Side chains at the interface of a minibinder and a phage head-tail adapter protein

The binder covers a mostly helical surface of the phage head-tail adapter protein, where leucines and a phenylalanine form a nonpolar patch bordered by charged and polar side chains. Every structure here is predicted, and every binding outcome is inferred from those structures, with nothing measured.

Target sequence: MPSVKISDEILDEFKEYTKISHDTEDEHLLRVLNMSYENLETRFGAFDINSNLNGKNLVFARARYDYEDLLEFFNDNYQDDLLHFGFLTLRERDVNEK

The starting binder, 80 residues long: SPIRERVRQGKQEAVRQIREAKAAGDSKDALYDKAQDLFVGFFSRVDKHPIWYRLFKALSGREQDELFTDFVKALFEAIN

The target's patch consists of L83, F87 and L90, with R91 and D94 toward one end and D76, Q79 and D80 toward the other. The binder meets it mainly with helices 2 and 4. Each design is made from the best design so far, initially the starting binder, and compared with it.

Design 1. F76L replaces a phenylalanine in binder helix 4 that rests against target F87, L90, R91 and D94. The predicted grip on the target neither tightens nor loosens, so the starting binder stays. Leucine still reaches target R91 and D94 but leaves F87 and L90. Binder D29 and D33 also lose their salt bridges, and binder Y32 its hydrogen bond. Leucine may supply enough nonpolar bulk, though the contacts do not explain why these losses cost so little.

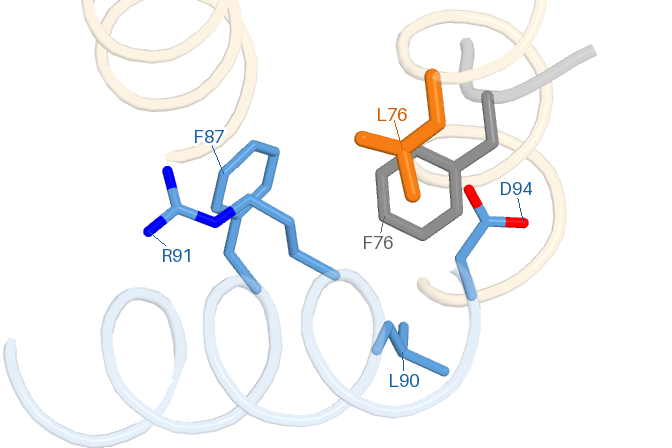
F76L beside target F87, L90, R91 and D94, with the old side chain gray, the new one orange and target residues blue. Only one of the repeated predictions is pictured each time, with dashes for its possible hydrogen bonds; the description keeps to bonds found in a majority of the models.

Design 2. Y32W and D33Y change neighbors in binder helix 2. The original tyrosine lies against target R91 and hydrogen-bonds to target D94, while the aspartate pairs with that same arginine. After these replacements, the binder is predicted to bind more loosely, and neither is kept. Tryptophan touches target F87 and R91 without the hydrogen bond, and the new tyrosine finds no steady partner. Binder D29 and N80 lose their polar links too, so a thinner polar network may be responsible.

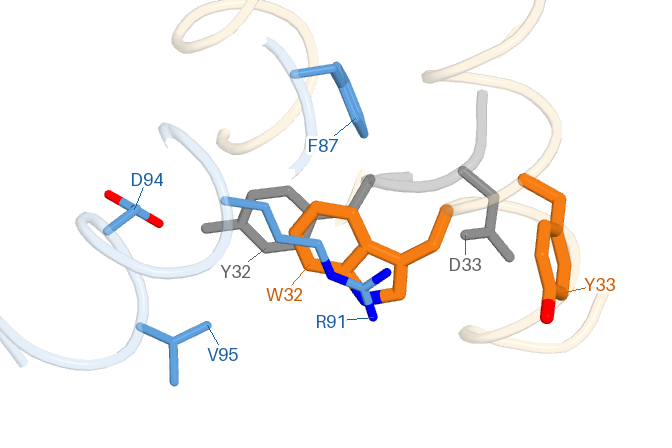
Y32W and D33Y with target F87, R91, D94 and V95.

Design 3. Y32F removes the hydroxyl that bonds to target D94, and F39R, also in helix 2, replaces a ring lying on target L83 and F87. Next to the best design so far, this variant is predicted to bind far worse, and it is dropped. No reliable bound arrangement emerges. The missing hydroxyl, a long charged side chain at the nonpolar patch, or both could be the cause.

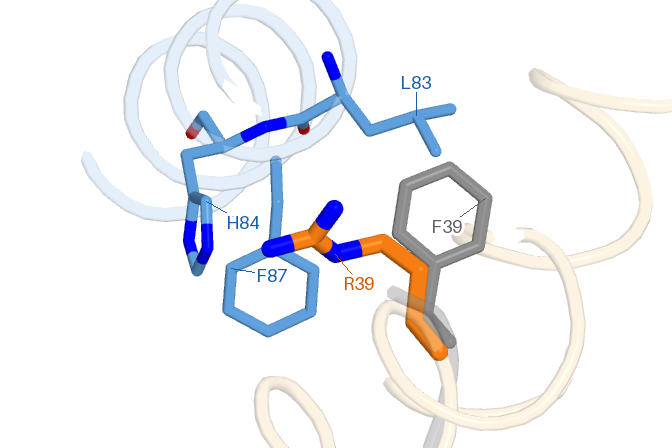
F39R, with the variant laid onto the earlier design's pose, near target L83, H84 and F87.

Design 4. A35G removes a helix 2 methyl group that touches target F87. Predicted affinity falls sharply, so alanine stays. The binder can no longer be placed with confidence. Glycine probably both leaves a gap beside the target's ring and makes the helix more costly to hold in shape.

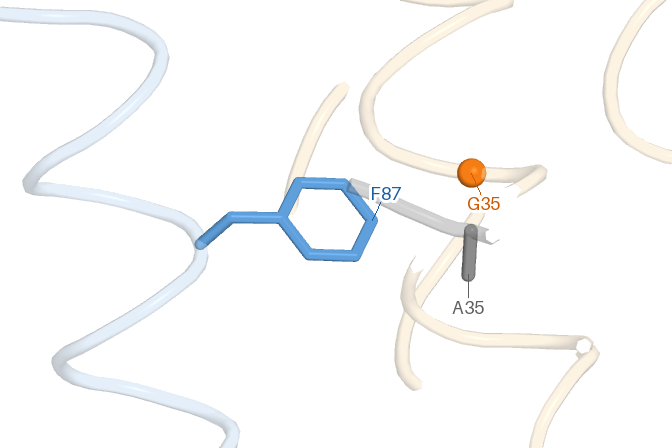
A35G next to target F87.

Design 5. F39P puts proline where the helix 2 phenylalanine meets target L83 and F87. This is expected to make a much looser binder than the best design so far, and it is set aside. Its position on the target is uncertain. Proline lacks the backbone hydrogen that helical bonding needs, so it plausibly distorts a helix carrying much of the interface.

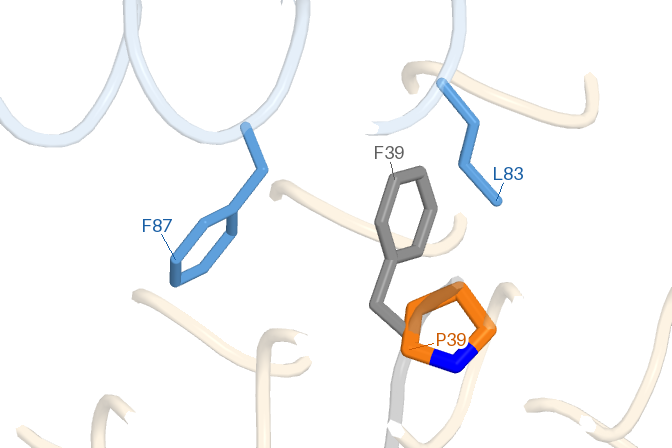
F39P alongside target L83 and F87.

Design 6. Y32L and Q36R both alter helix 2, where the tyrosine engages target R91 and D94, and the glutamine hydrogen-bonds to target H84 and leans on target F87. The modelled grip loosens greatly, and the pair is discarded. There is no dependable complex to inspect. Leucine cannot make tyrosine's hydrogen bond, and arginine may fit poorly beside the histidine, but their effects cannot be separated.

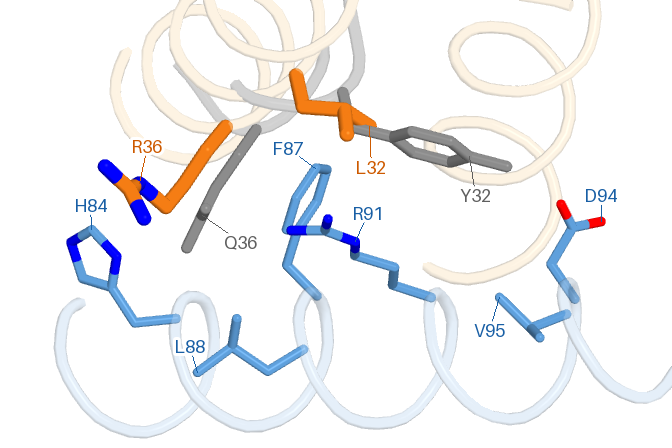
Q36R and Y32L among target H84, F87, L88, R91, D94 and V95.

Design 7. Y32K changes only the helix 2 tyrosine that lies along target R91 and bonds to target D94. After Y32K, the binder is predicted to bind far more loosely, so tyrosine remains. The prediction settles on no clear placement. Although lysine could in principle pair with the aspartate, it offers the arginine a like charge in place of a flat ring, which probably matters more.

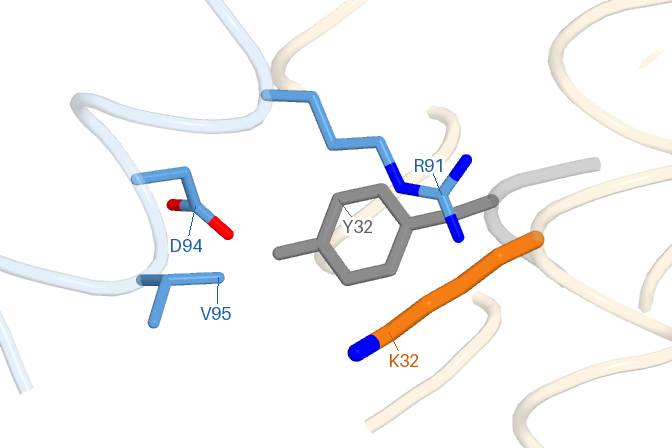
Y32K with target R91, D94 and V95.

Design 8. F76V shortens the helix 4 side chain nestled among target F87, L90, R91 and D94. Compared with the best design so far, the variant is expected to bind much worse, and it is not kept. Its contacts cannot be assigned reliably. Valine is shorter than the tolerated leucine and branches next to the backbone, so it may both lack reach and suit the helix less well.

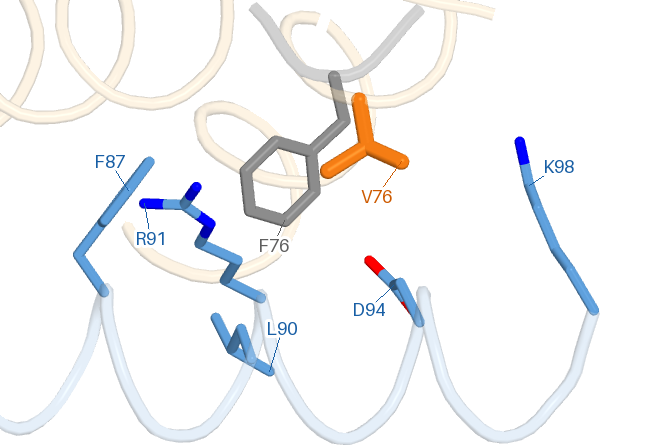
F76V facing target F87, L90, R91, D94 and K98.

Design 9. D33E lengthens a helix 2 acid that forms a salt bridge with target R91. Predicted affinity is maintained, and the starting binder keeps its place. Glutamate makes no lasting target contact, and binder K28 comes near the like-charged target K98. The bridge from position 33 seems dispensable, perhaps because binder D29 still pairs with the arginine.

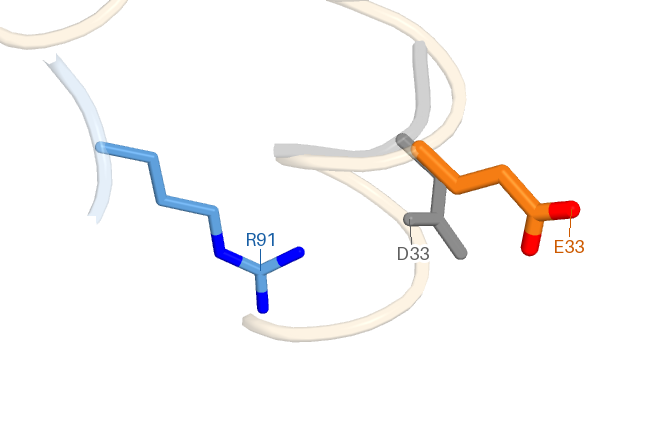
D33E beside target R91.

Design 10. F68I exchanges a helix 4 ring that touches target L83 for a branched aliphatic side chain. It is predicted to yield a looser binder than the best design so far, so phenylalanine is retained. No trustworthy placement results. Since both residues are nonpolar, shape and reach probably matter here.

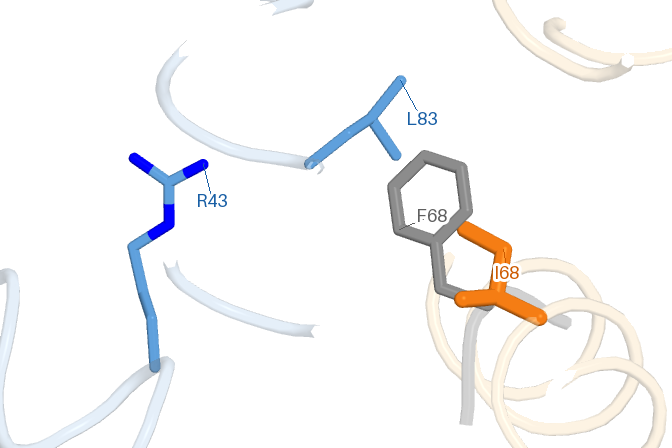
F68I near target R43 and L83.

Design 11. D65L and F76D both fall in helix 4, replacing the salt-bridge partner of target R43 and the ring against target F87, L90, R91 and D94. The computed grip loosens severely, and neither replacement is carried forward. The bound geometry is unresolved. Losing the bridge could hurt, as could setting an acid against nonpolar surface and close to target D94.

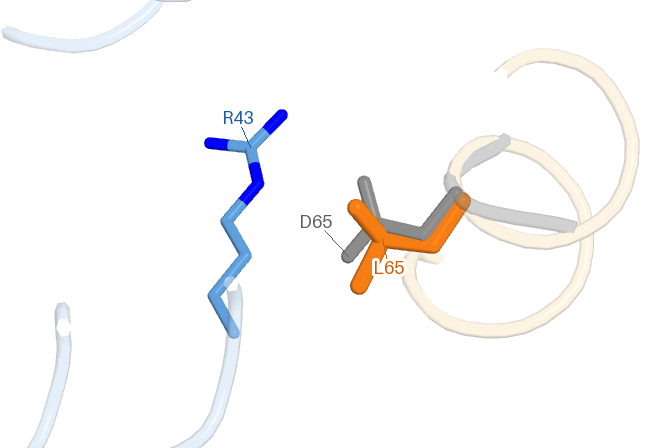
D65L near target R43, with the variant laid onto the earlier design's pose.

Design 12. V72G removes a helix 4 side chain resting on target F87 and L90, while F76Y adds a hydroxyl to the ring that shares those partners a turn later. With both in place, the binder is expected to bind much more loosely, and the pair is dropped. No convincing complex forms in the model. Glycine may leave a hollow and weaken the helix, or the hydroxyl may be hard to accommodate.

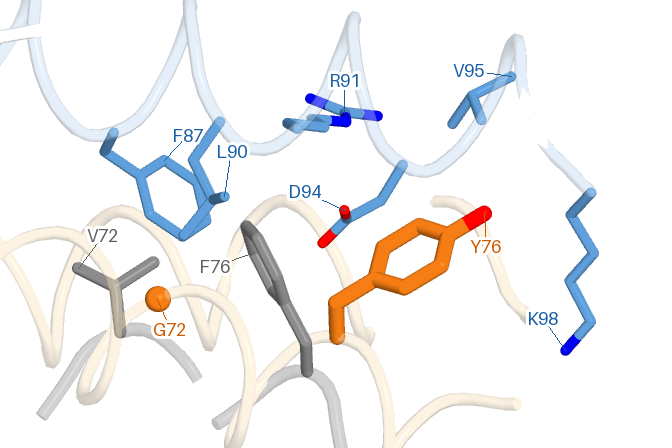
F76Y and V72G with target F87, L90, R91, D94, V95 and K98.

Design 13. G61Q adds a side chain at a helix 4 position with no steady target contact. Next to the best design so far, the variant is predicted to bind better, and G61Q is carried forward. Glutamine lies against target R43 and hydrogen-bonds to target N75. It probably extends the interface onto this polar edge, and it may also steady the helix.

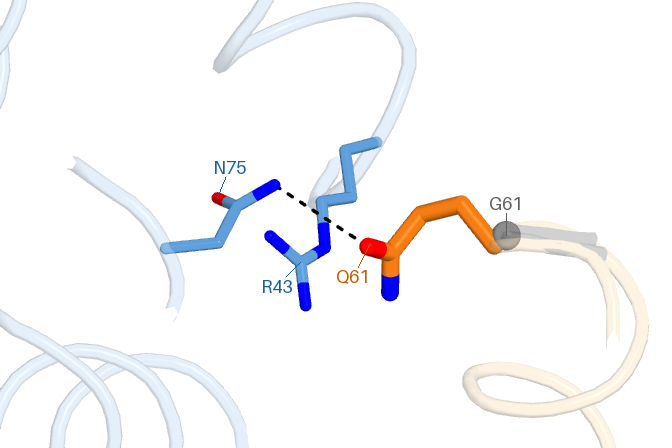
G61Q with target R43 and N75.

Design 14. D47Q neutralizes a helix 2 acid close to the likewise negative target D76, and E77A trims a helix 4 residue with no stable target partner. Predicted affinity improves, and both replacements are kept. Glutamine hydrogen-bonds to target Q79 and the backbone of target D76, while alanine stays out of contact. The backbone of binder F43 now bonds to target Q79 and binder Y53 meets target D76, though binder D65 loses its packing against target R43. Trading repulsion for hydrogen bonds is the likeliest explanation, but E77A could contribute.

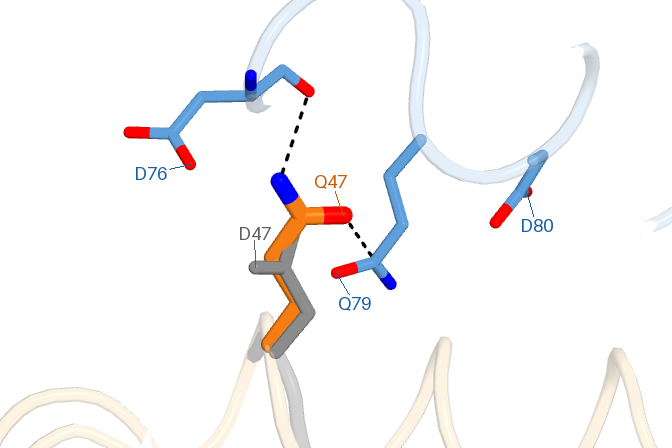
D47Q beside target D76, Q79 and D80.

Design 15. D29L puts a nonpolar side chain in place of a helix 2 acid paired with target R91. This is predicted to make the binder looser than the best design so far, so aspartate stays. Leucine only grazes the arginine, and binder N80 loses touch with target K98. The lost charge pair is a plausible cause, although design 1 loses that bridge without an evident penalty.

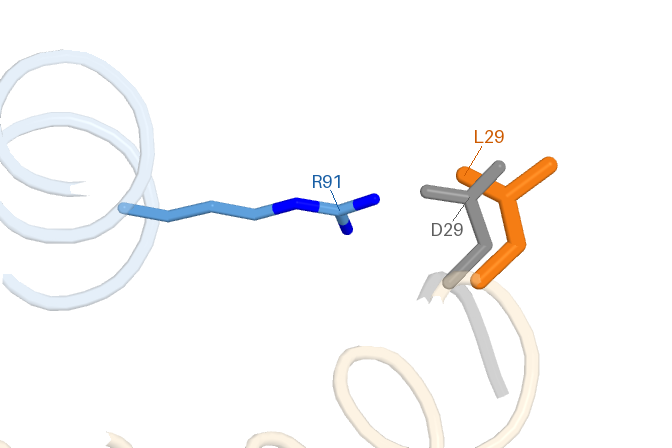
D29L next to target R91.

Design 16. Q36Y replaces the helix 2 glutamine at target H84 and F87, and V72Y replaces the helix 4 valine at target F87 and L90. The predicted grip becomes far looser, and both are set aside. Where the binder sits is left in doubt. Either large ring might crowd the space around target F87.

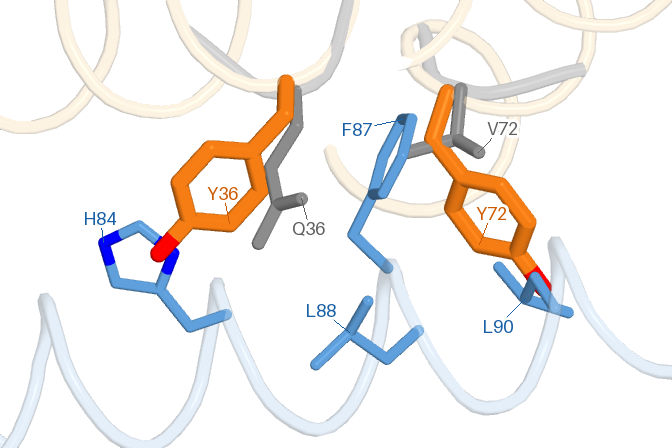
V72Y and Q36Y, with the variant laid onto the earlier design's pose, near target H84, F87, L88 and L90.

Design 17. Q36K and F39D bring opposite charges into helix 2, where the glutamine meets target H84 and F87 and the phenylalanine meets target L83 and F87. After these replacements, the binder is expected to bind about as before, so design 14 remains the reference. The binder shifts, and both new side chains touch target L83. Binder Y32 trades target D94 and V95 for F87, binder D29 loses its bridge, and binder K57 bonds to the backbone of target E72. The shift, perhaps with pairing between the new charges, may offset the losses.

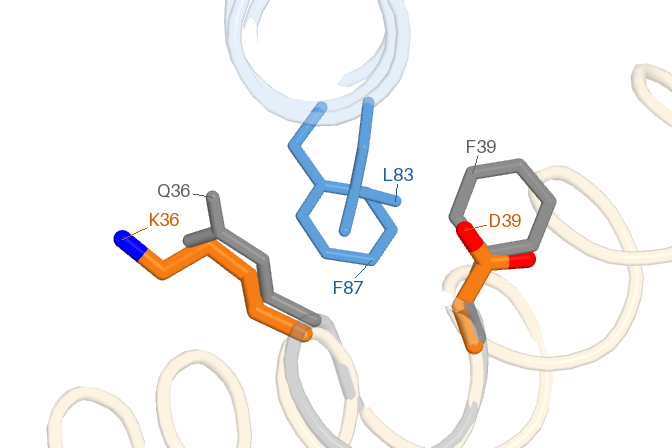
Q36K and F39D near target L83 and F87, with the old binder laid onto the new pose.

Design 18. F76H places a smaller, polar ring at the helix 4 position contacting target F87, L90, R91 and D94. Computed affinity worsens greatly, so phenylalanine stays. Histidine keeps those neighbors and hydrogen-bonds to target D94, and binder L75 reaches target F87. However, binder Y32, Q36 and V40 lose their packing against target V95, F87 and L83, respectively. The new bond probably cannot repay the cost of burying a polar ring and disturbing the fit.

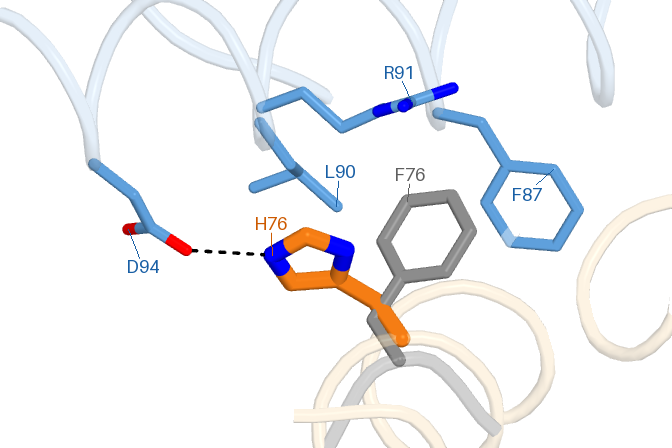
F76H with target F87, L90, R91 and D94, the old binder laid onto the new pose.

Design 19. F39A trims the helix 2 ring on target L83 and F87, and Y53G removes a helix 3 tyrosine that touches and hydrogen-bonds to target D76. Together they are predicted to make a tighter binder than the best design so far, and both are kept. Alanine just brushes target F87, and glycine has no steady contact. Binder S44 gains a hydrogen bond and binder K48 a salt bridge, both to target D80, while some contacts lapse, including the backbone bond from binder F43 to target Q79. Less bulk may let helix 2 settle more favorably, though neither replacement can be credited alone.

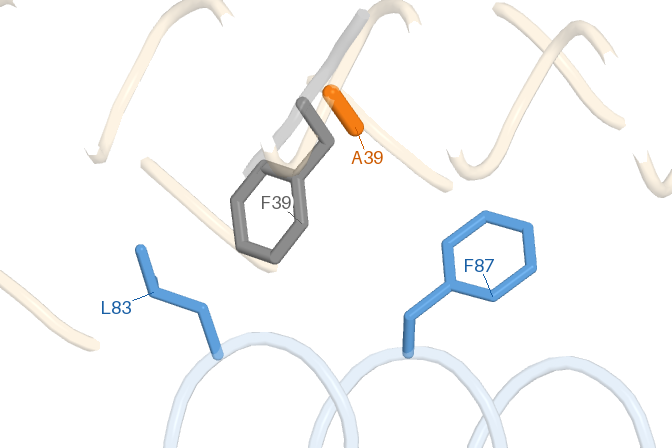
F39A beside target L83 and F87.

Design 19 is the best overall and is predicted to bind far better than the start, with a confidently modelled interface. It carries F39A, D47Q, Y53G, G61Q and E77A.

Its sequence: SPIRERVRQGKQEAVRQIREAKAAGDSKDALYDKAQDLAVGFFSRVQKHPIWGRLFKALSQREQDELFTDFVKALFAAIN

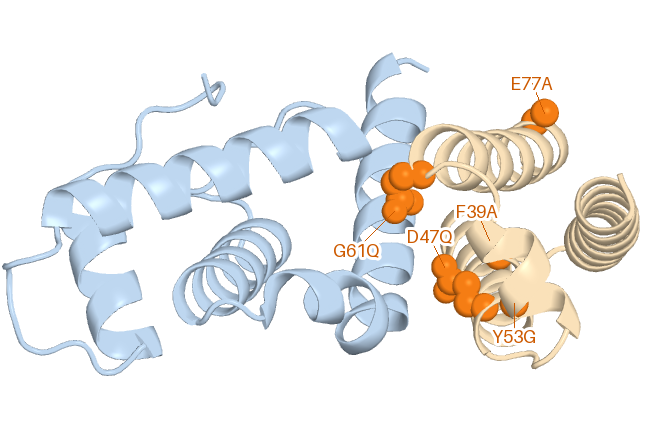
The whole final complex, with the target pale blue, the binder pale orange and side chains that differ from the start as orange spheres.

The predictions favor a closely fitted nonpolar face over target L83, F87 and L90, supplied by binder A35, V40, F43, F68, V72 and F76. Single replacements support alanine over glycine at 35, phenylalanine over isoleucine at 68, and phenylalanine or leucine over valine or histidine at 76. Position 39 can do without its ring, at least alongside certain other changes.

Around that face, they favor complementary polar groups. Binder Y32 lies on target R91 and bonds to target D94, and the acid at binder position 29 appears more useful than the bridge from 33. At the other end, glutamine at 61 suits target R43, and the favored designs carry neutral glutamine at 47, with binder K48 and K57 meeting target D80 and D76 in the best one. The predictions argue against proline within helix 2, lysine at 32, glycine beside target F87, and short or polar side chains at binder position 76.